Q: What surface of the target does the binder cover?

A: It covers a mostly helical patch on a YebG family protein from Thiopseudomonas alkaliphila, where acidic side chains surround a small nonpolar area. Every structure and binding effect described here comes from calculation, with no experiment behind it.

Q: These are the starting sequences.

Target: MAIETLYRSTRDPKTLFMEKNLADQHDKMLELAERLTDLIGDAVPALTEDHCEEVAIYLAKHRDIFARAFRNQLKALDELTPSSETPEA

Binder: SNMSGLSSSERRRMRAELRRAIRAISARLEVLRRQLRAAGGNDPAIKARIRFNKRLRLFYRAML

In silico complex, binder last:
């Protein structure tokens, strides 16, 4: 797993805690992104594989939010909107 | 002044390295997919290499 080691050593000088739960969540996210990439590419042939992966990663990173939205809790999507609330003076 | 773990220039350099790695993986996938077709489309060892490299590319994209 040289990639995990390299990423850990270059990404974060802070004490990064590599617990089993964090690794499992990351692996689940990547597995979801992999499956979504294939599905999106099949459904929308005009998209490049690169674009499918970008969309898939975005969806997979926020899967809990999208799951709530798919169950008609659309306000969950507001958590993904870049600040619709400007910092008040 | 930003007090996060990486400076703006360090983040830009890291992203450039990630994009280069992504391009290199994409080139490798083209070769592997050509090899898979030449092997008849069902070589499990080549399929495993393709899956590994696709996951590696996604790993790098998640860091962008």
């Amino acid at each position: 797993m040289a990639i995990e080691t390299l990423y850990r050593s270059t990404r974060d000088p802070k004490t990064l805690f590599m617990e089993k739960n964090l690794a499992d969540q990351h692996d689940k996210m990547l597995e979801l992104a992999e499956r979504l990439t294939d599905l999106i590419g099949d459904a929308v042939p005009a998209l490049t594989e690169d674009h499918c992966e970008e969309v898939a990663i975005y969806l997979a990173k926020h899967r809990d939010i999208f799951a709530r939205a798919f169950r008609n809790q659309l306000k969950a999507l507001d958590e993904l909107t870049p600040s619709s609330e400007t910092p008040e003076a | 002044s930003n007090m996060s773990g990486l400076s703006s220039s360090e983040r830009r350099r890291m992203r450039a390295e990630l994009r280069r790695a992504i391009r290199a993986i994409s080139a490798r996938l083209e070769v592997l997919r050509r090899q898979l077709r030449a092997a008849g489309g069902n070589d499990p060892a080549i399929k495993a290499r393709i899956r590994f490299n696709k996951r590696l590319r996604l790993f790098y994209r998640a860091m962008l």

How do they meet?

A: Mainly through the binder's second helix, with R33 reaching over from its first. Each trial alters the incumbent, the best design so far, and is compared with it.

Q: What happens in the first trial, with L58K in the binder's second helix?

A: Computed binding goes down sharply. L58 rests against the target's A33, E34, E53 and I57, and with lysine the binder has no reliable placement. Despite the acids nearby, this spot probably needs a nonpolar side chain to cover the target's A33 and I57.

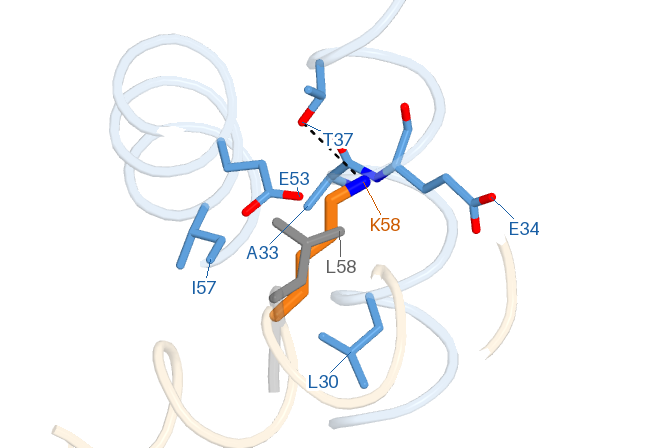
Binder swap L58K near target A33, E34, E53 and I57, with the old side chain gray, the new one orange and target residues blue. These views use one predicted model apiece and draw its polar contacts as dashes; the text follows the consensus of the predictions, so the two can differ.

Q: And an uncharged residue there, L58Q?

A: It also scores far below the incumbent, with no trustworthy bound arrangement. Charge alone therefore seems not to be the problem: glutamine's polar amide is probably a poor substitute for leucine's hydrocarbon tip.

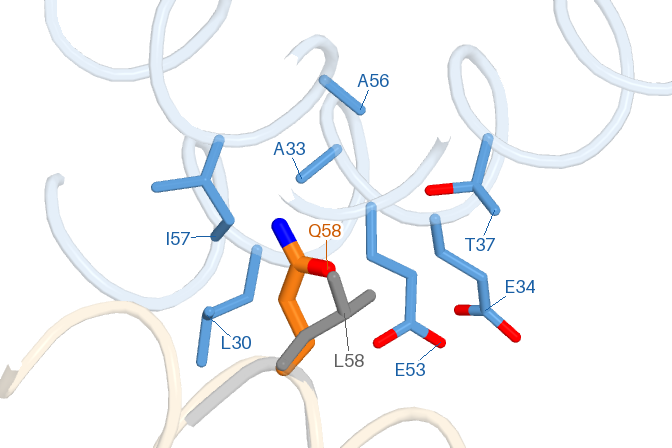
Binder swap L58Q, laid onto the earlier pose, near target A33, E34, E53 and I57.

Q: What about the neighboring position, with R57L?

A: That is predicted to be strongly deleterious. The binder's R57 forms salt bridges, pairings of opposite charges, with the target's E49 and E53. Leucine cannot make them, which may be why the docking becomes uncertain.

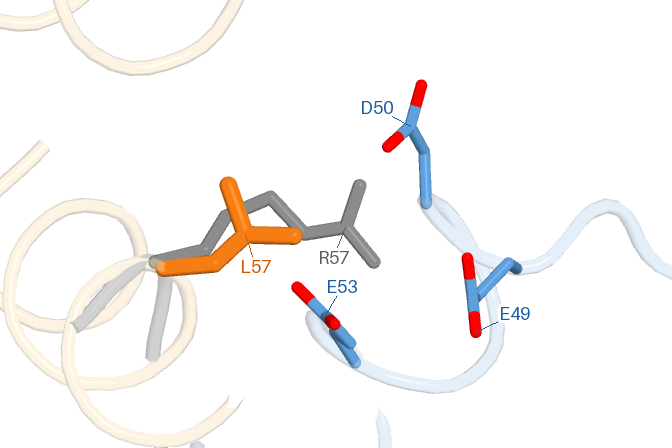
Binder swap R57L, laid onto the earlier pose, near target E49, D50 and E53.

Q: How do K54E and F59W fare together?

A: They come out far behind in the prediction. The binder's K54 pairs with target D38, and its F59 lies against target H26 and L30; the variant has no dependable placement. Glutamate could repel D38 and tryptophan could crowd its neighbors, but their effects cannot be separated.

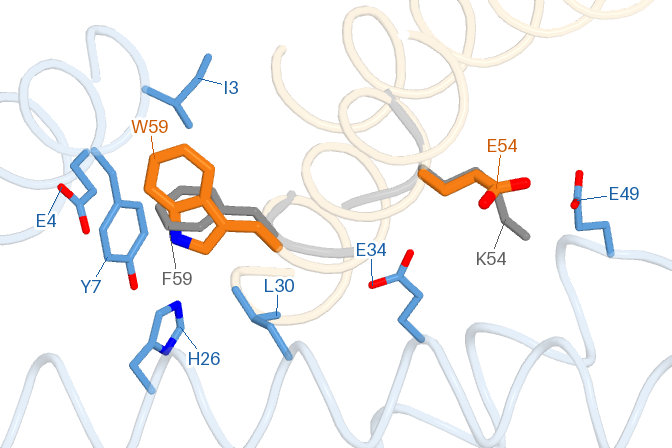
Binder swaps K54E and F59W, laid onto the earlier pose, with target H26, L30, E34 and E49.

Q: Next is R57H.

A: Computed binding falls steeply, and the model cannot settle on a complex. Histidine is shorter than arginine and mostly uncharged at neutral pH, so it probably cannot replace the bridges to target E49 and E53.

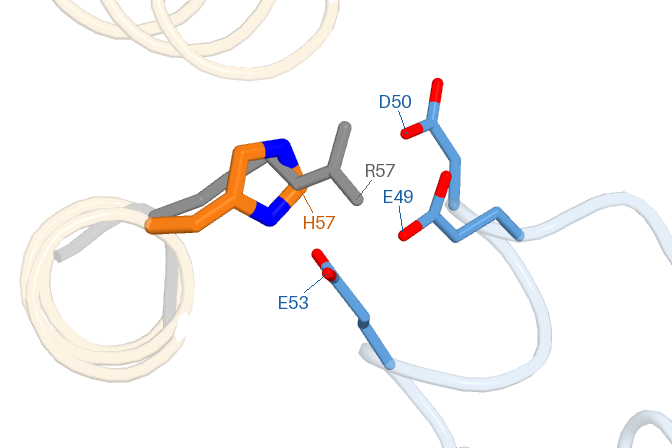
Binder swap R57H beside target E49, D50 and E53.

Q: What does R61H do, a helical turn farther along?

A: It scores far below the incumbent. The binder's R61 bridges to target D50, E53 and E54. Histidine still hydrogen bonds to D50 and touches E53 and E54, but the salt bridges vanish, suggesting that this acidic cluster needs a positive partner.

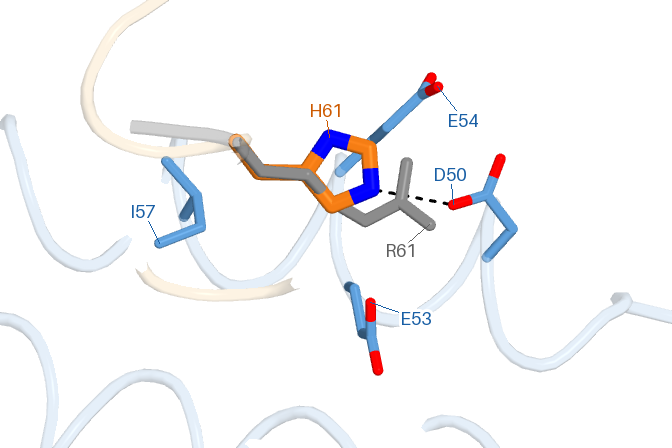
Binder swap R61H beside target D50, E53 and E54.

Q: And a larger ring, R61W?

A: It is predicted to be very harmful, and no convincing complex emerges. Tryptophan offers plenty of surface but, like histidine, apparently cannot make up for arginine's charge.

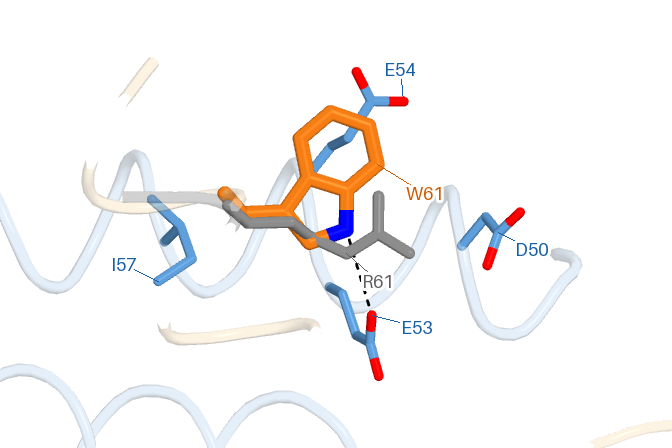
Binder swap R61W near target D50, E53, E54 and I57.

Q: What comes of S26R, in the binder's first helix, together with F59Y?

A: The pair is predicted to be neutral, so the incumbent stays. S26 only grazes target D50, whereas arginine forms a salt bridge with it. Tyrosine keeps phenylalanine's contacts with target H26 and L30. An added bridge does not guarantee a gain, perhaps because the binder's R61 already serves D50.

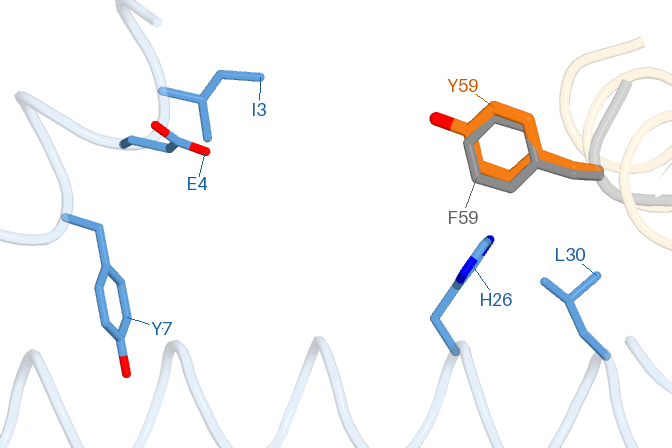
Binder swap F59Y near target H26 and L30.

Q: What if a side chain shrinks, with L58A?

A: Computed binding goes down a long way, and the binder's position becomes uncertain. Alanine is nonpolar but probably too short to fill leucine's space between target A33 and I57.

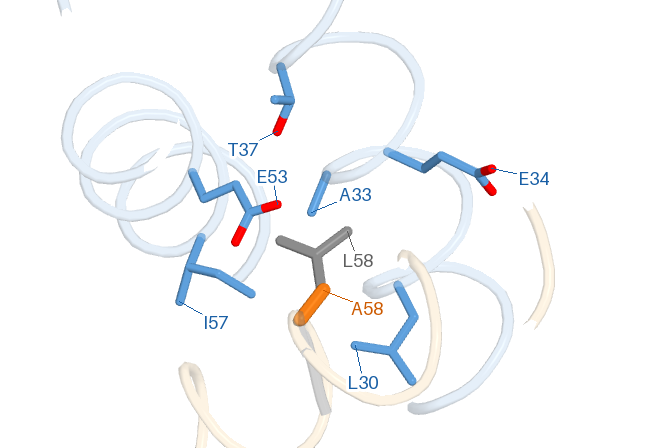
Binder swap L58A, laid onto the earlier pose, near target A33, E34, E53 and I57.

Q: How about L58R with A62V?

A: This variant comes out far behind in the prediction, with no credible docking. Arginine puts charge where lysine already fares badly. The binder's A62 hydrogen bonds through its backbone to target K61, and branched valine might disturb that, though its share is unknown.

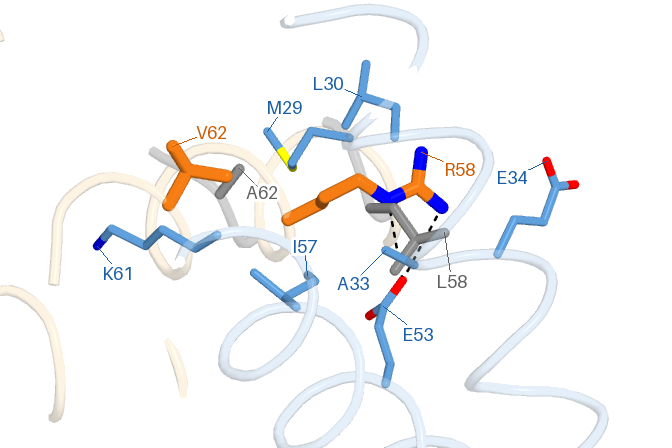
Binder swaps L58R and A62V near target A33, I57 and K61.

Q: And F59A with M63Q, toward the end of the second helix?

A: Computed binding goes up, and both swaps enter the incumbent. The binder's F59 lies against target H26 and L30, while alanine just brushes L30. Neither methionine nor glutamine at binder position 63 holds a steady contact here. The ring is evidently dispensable, but the contacts do not explain the gain, and neither swap can claim it alone.

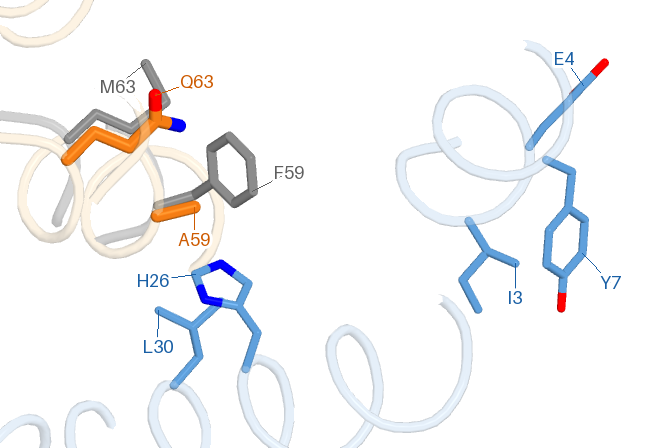
Binder swaps F59A and M63Q, with target Y7, H26 and L30.

Q: How does L58A fare in this new incumbent?

A: It scores far below it. Without leucine's packing around target A33 and I57, the prediction again finds no firm placement.

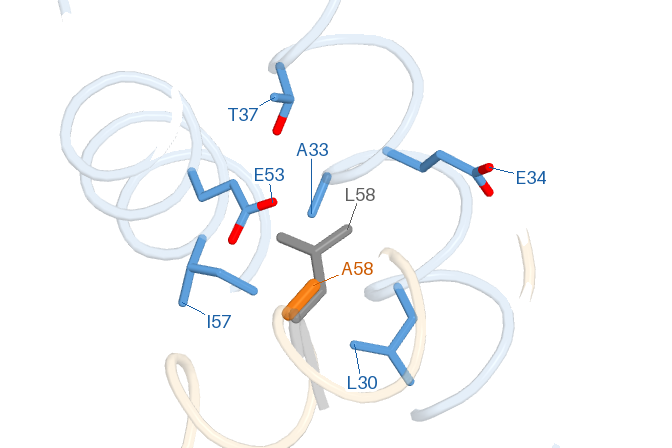
Binder swap L58A, laid onto the earlier pose, among target L30, A33, T37 and I57.

Q: What about Y60E, in the same helix?

A: It is predicted to be beneficial and is carried forward. The binder's Y60 has no lasting contact, but glutamate forms a salt bridge with K14 in a target loop. The binder's A59 now meets target D12, and its R55 meets target R11, despite their like charges. The new bridge plausibly draws this loop into the interface.

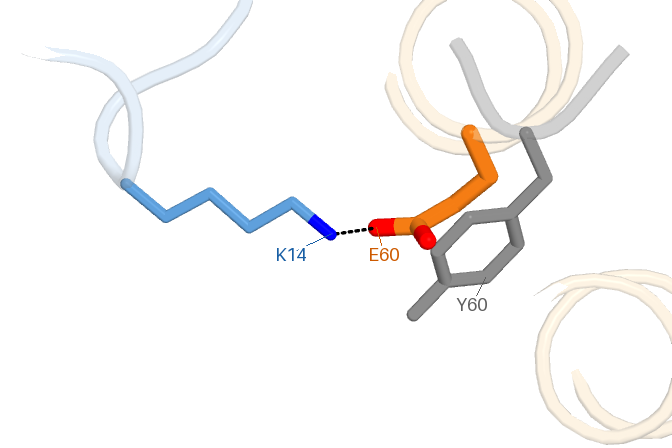
Binder swap Y60E beside target K14.

Q: What follows from R55E with E60K?

A: Together they are predicted to be harmful, so the incumbent stands. Glutamate at binder position 55 gains a bridge to target R11, but trades arginine's bridge to target E34 for a like-charge encounter. Lysine at binder position 60 faces target K14 with the same charge. Either repulsion could contribute, and a new contact between binder R61 and target I57 does not compensate.

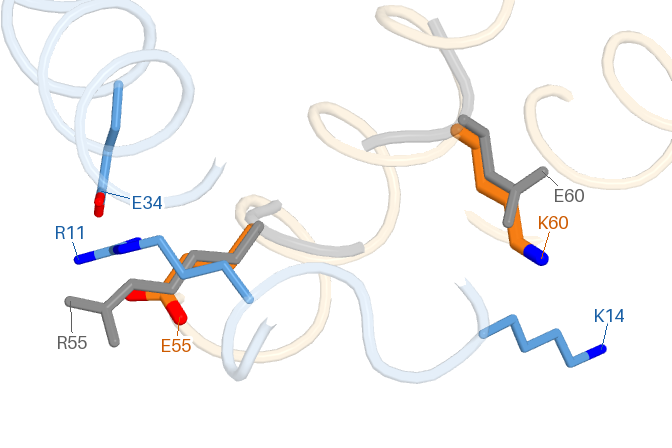
Binder swaps R55E and E60K with target R11, K14 and E34.

Q: And R57F with A62S?

A: Computed binding drops heavily, and no reliable complex is found. In this incumbent, binder R57 bridges to target E49, D50 and E53, while binder A62 touches target I57 and bonds to target K61. Losing the arginine could be enough, given its other replacements, so serine's effect remains unclear.

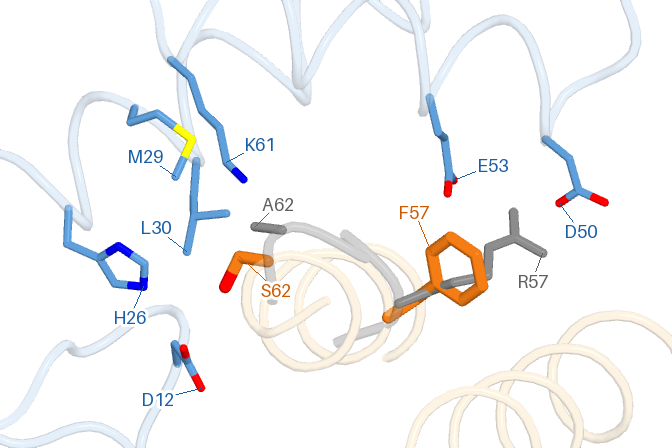
Binder swaps R57F and A62S, laid onto the earlier pose, with target D50, E53 and K61.

Q: With E60 in the binder, what does L58A do?

A: It comes out far behind in the prediction once more, with the docking unresolved. The bridge to the target's loop apparently cannot replace leucine's central packing.

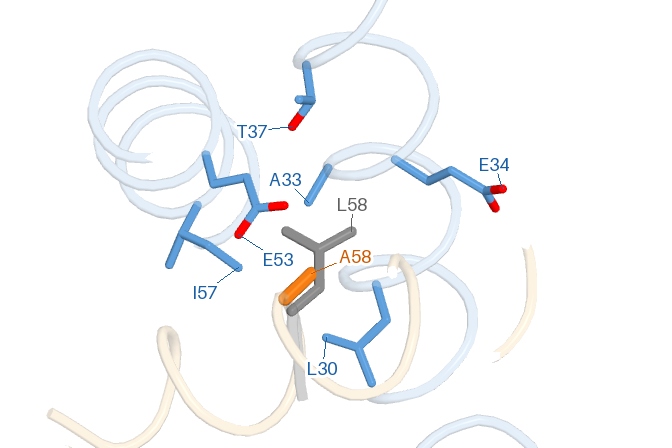
Binder swap L58A, laid onto the earlier pose, beside target A33, T37, E53 and I57.

Q: How do R57H and E60D combine?

A: They score far below the incumbent. Histidine hydrogen bonds to target E53 but loses the bridges to E49, D50 and E53, while aspartate keeps the bridge to target K14. The binder's F52 and L56 gain contact with target P13 and its A59 with target L30, while its Q63 loses a hydrogen bond the incumbent makes to target D12. R57H is the likelier cause, since it is very harmful alone in the earlier prediction.

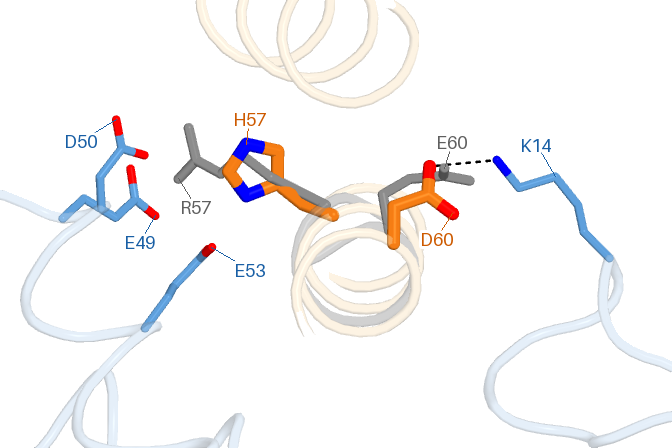
Binder swaps R57H and E60D with target K14, E49, D50 and E53.

Q: What happens with L58M?

A: Computed binding stays about level, and the incumbent keeps leucine. Methionine still packs against target A33, E53 and I57, though not E34, and binder R61 gains contact with target I57. A nonpolar side chain of similar bulk seems to supply what the small and polar ones lack.

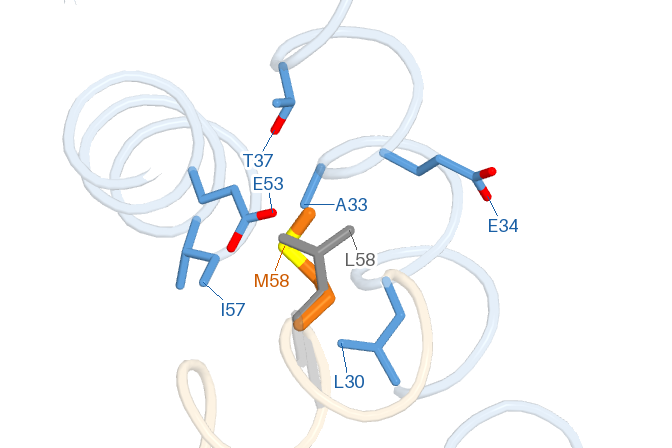
Binder swap L58M among target A33, E34, E53 and I57.

Q: And L58M together with R55P?

A: That is predicted to be strongly deleterious. Methionine retains leucine's contacts, but proline touches only target R11, giving up the bridge to target E34. Also lost are the links from binder K54 to target E49, binder R57 to target D50, and binder Q63 to target D12. Binder F52 and A59 gain contact with target P13 and L30, respectively. Since L58M alone is neutral, proline is the probable cause, perhaps by distorting the helix.

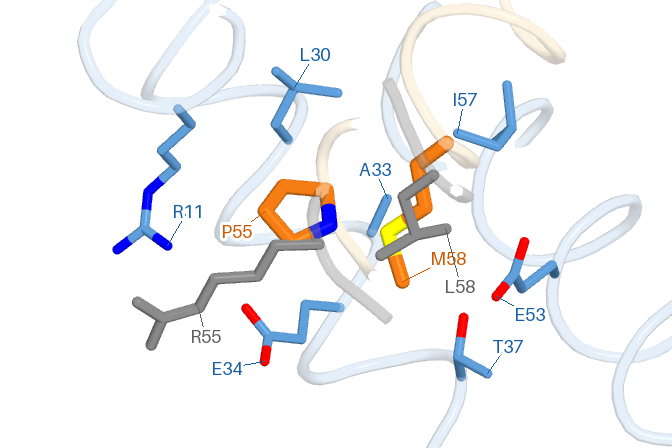
Binder swaps L58M and R55P with target R11, A33, E34 and I57.

Q: Which design is best overall?

A: The one carrying F59A, M63Q and Y60E. It scores far above the start, and its interface is predicted with confidence.

Final binder: SNMSGLSSSERRRMRAELRRAIRAISARLEVLRRQLRAAGGNDPAIKARIRFNKRLRLAERAQL

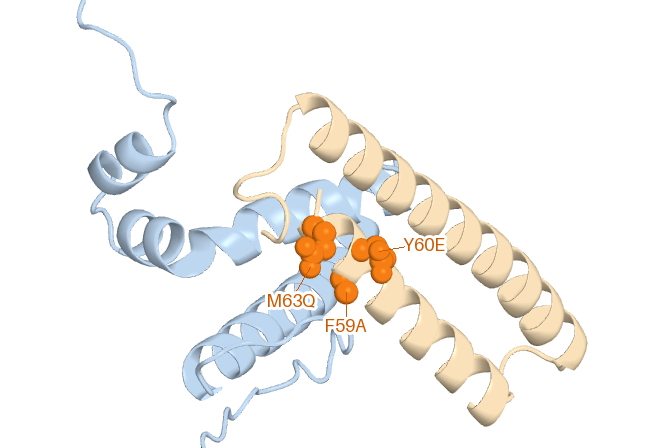
The final complex, with the target pale blue, the binder pale orange and side chains that differ from the start as orange spheres.

Q: What does this target want from a binder?

A: The predictions favor a nonpolar anchor flanked by positive charges. Binder position 58 needs leucine or methionine against target A33 and I57. Binder positions 57 and 61 need arginine, among the residues tried, facing target E49, D50, E53 and E54. The binder's R33, K54 and R55 add bridges to target E49, D38 and E34, though their separate worth is untested.

Toward the target's loop, the predictions favor glutamate at binder position 60, opposite target K14. Binder A59 and Q63, favored as a pair, end up against target D12.

They argue against small, polar or charged residues at binder position 58, uncharged replacements for the arginines flanking it, and probably proline within this helix. The paired charge reversals at binder positions 55 and 60 are also disfavored.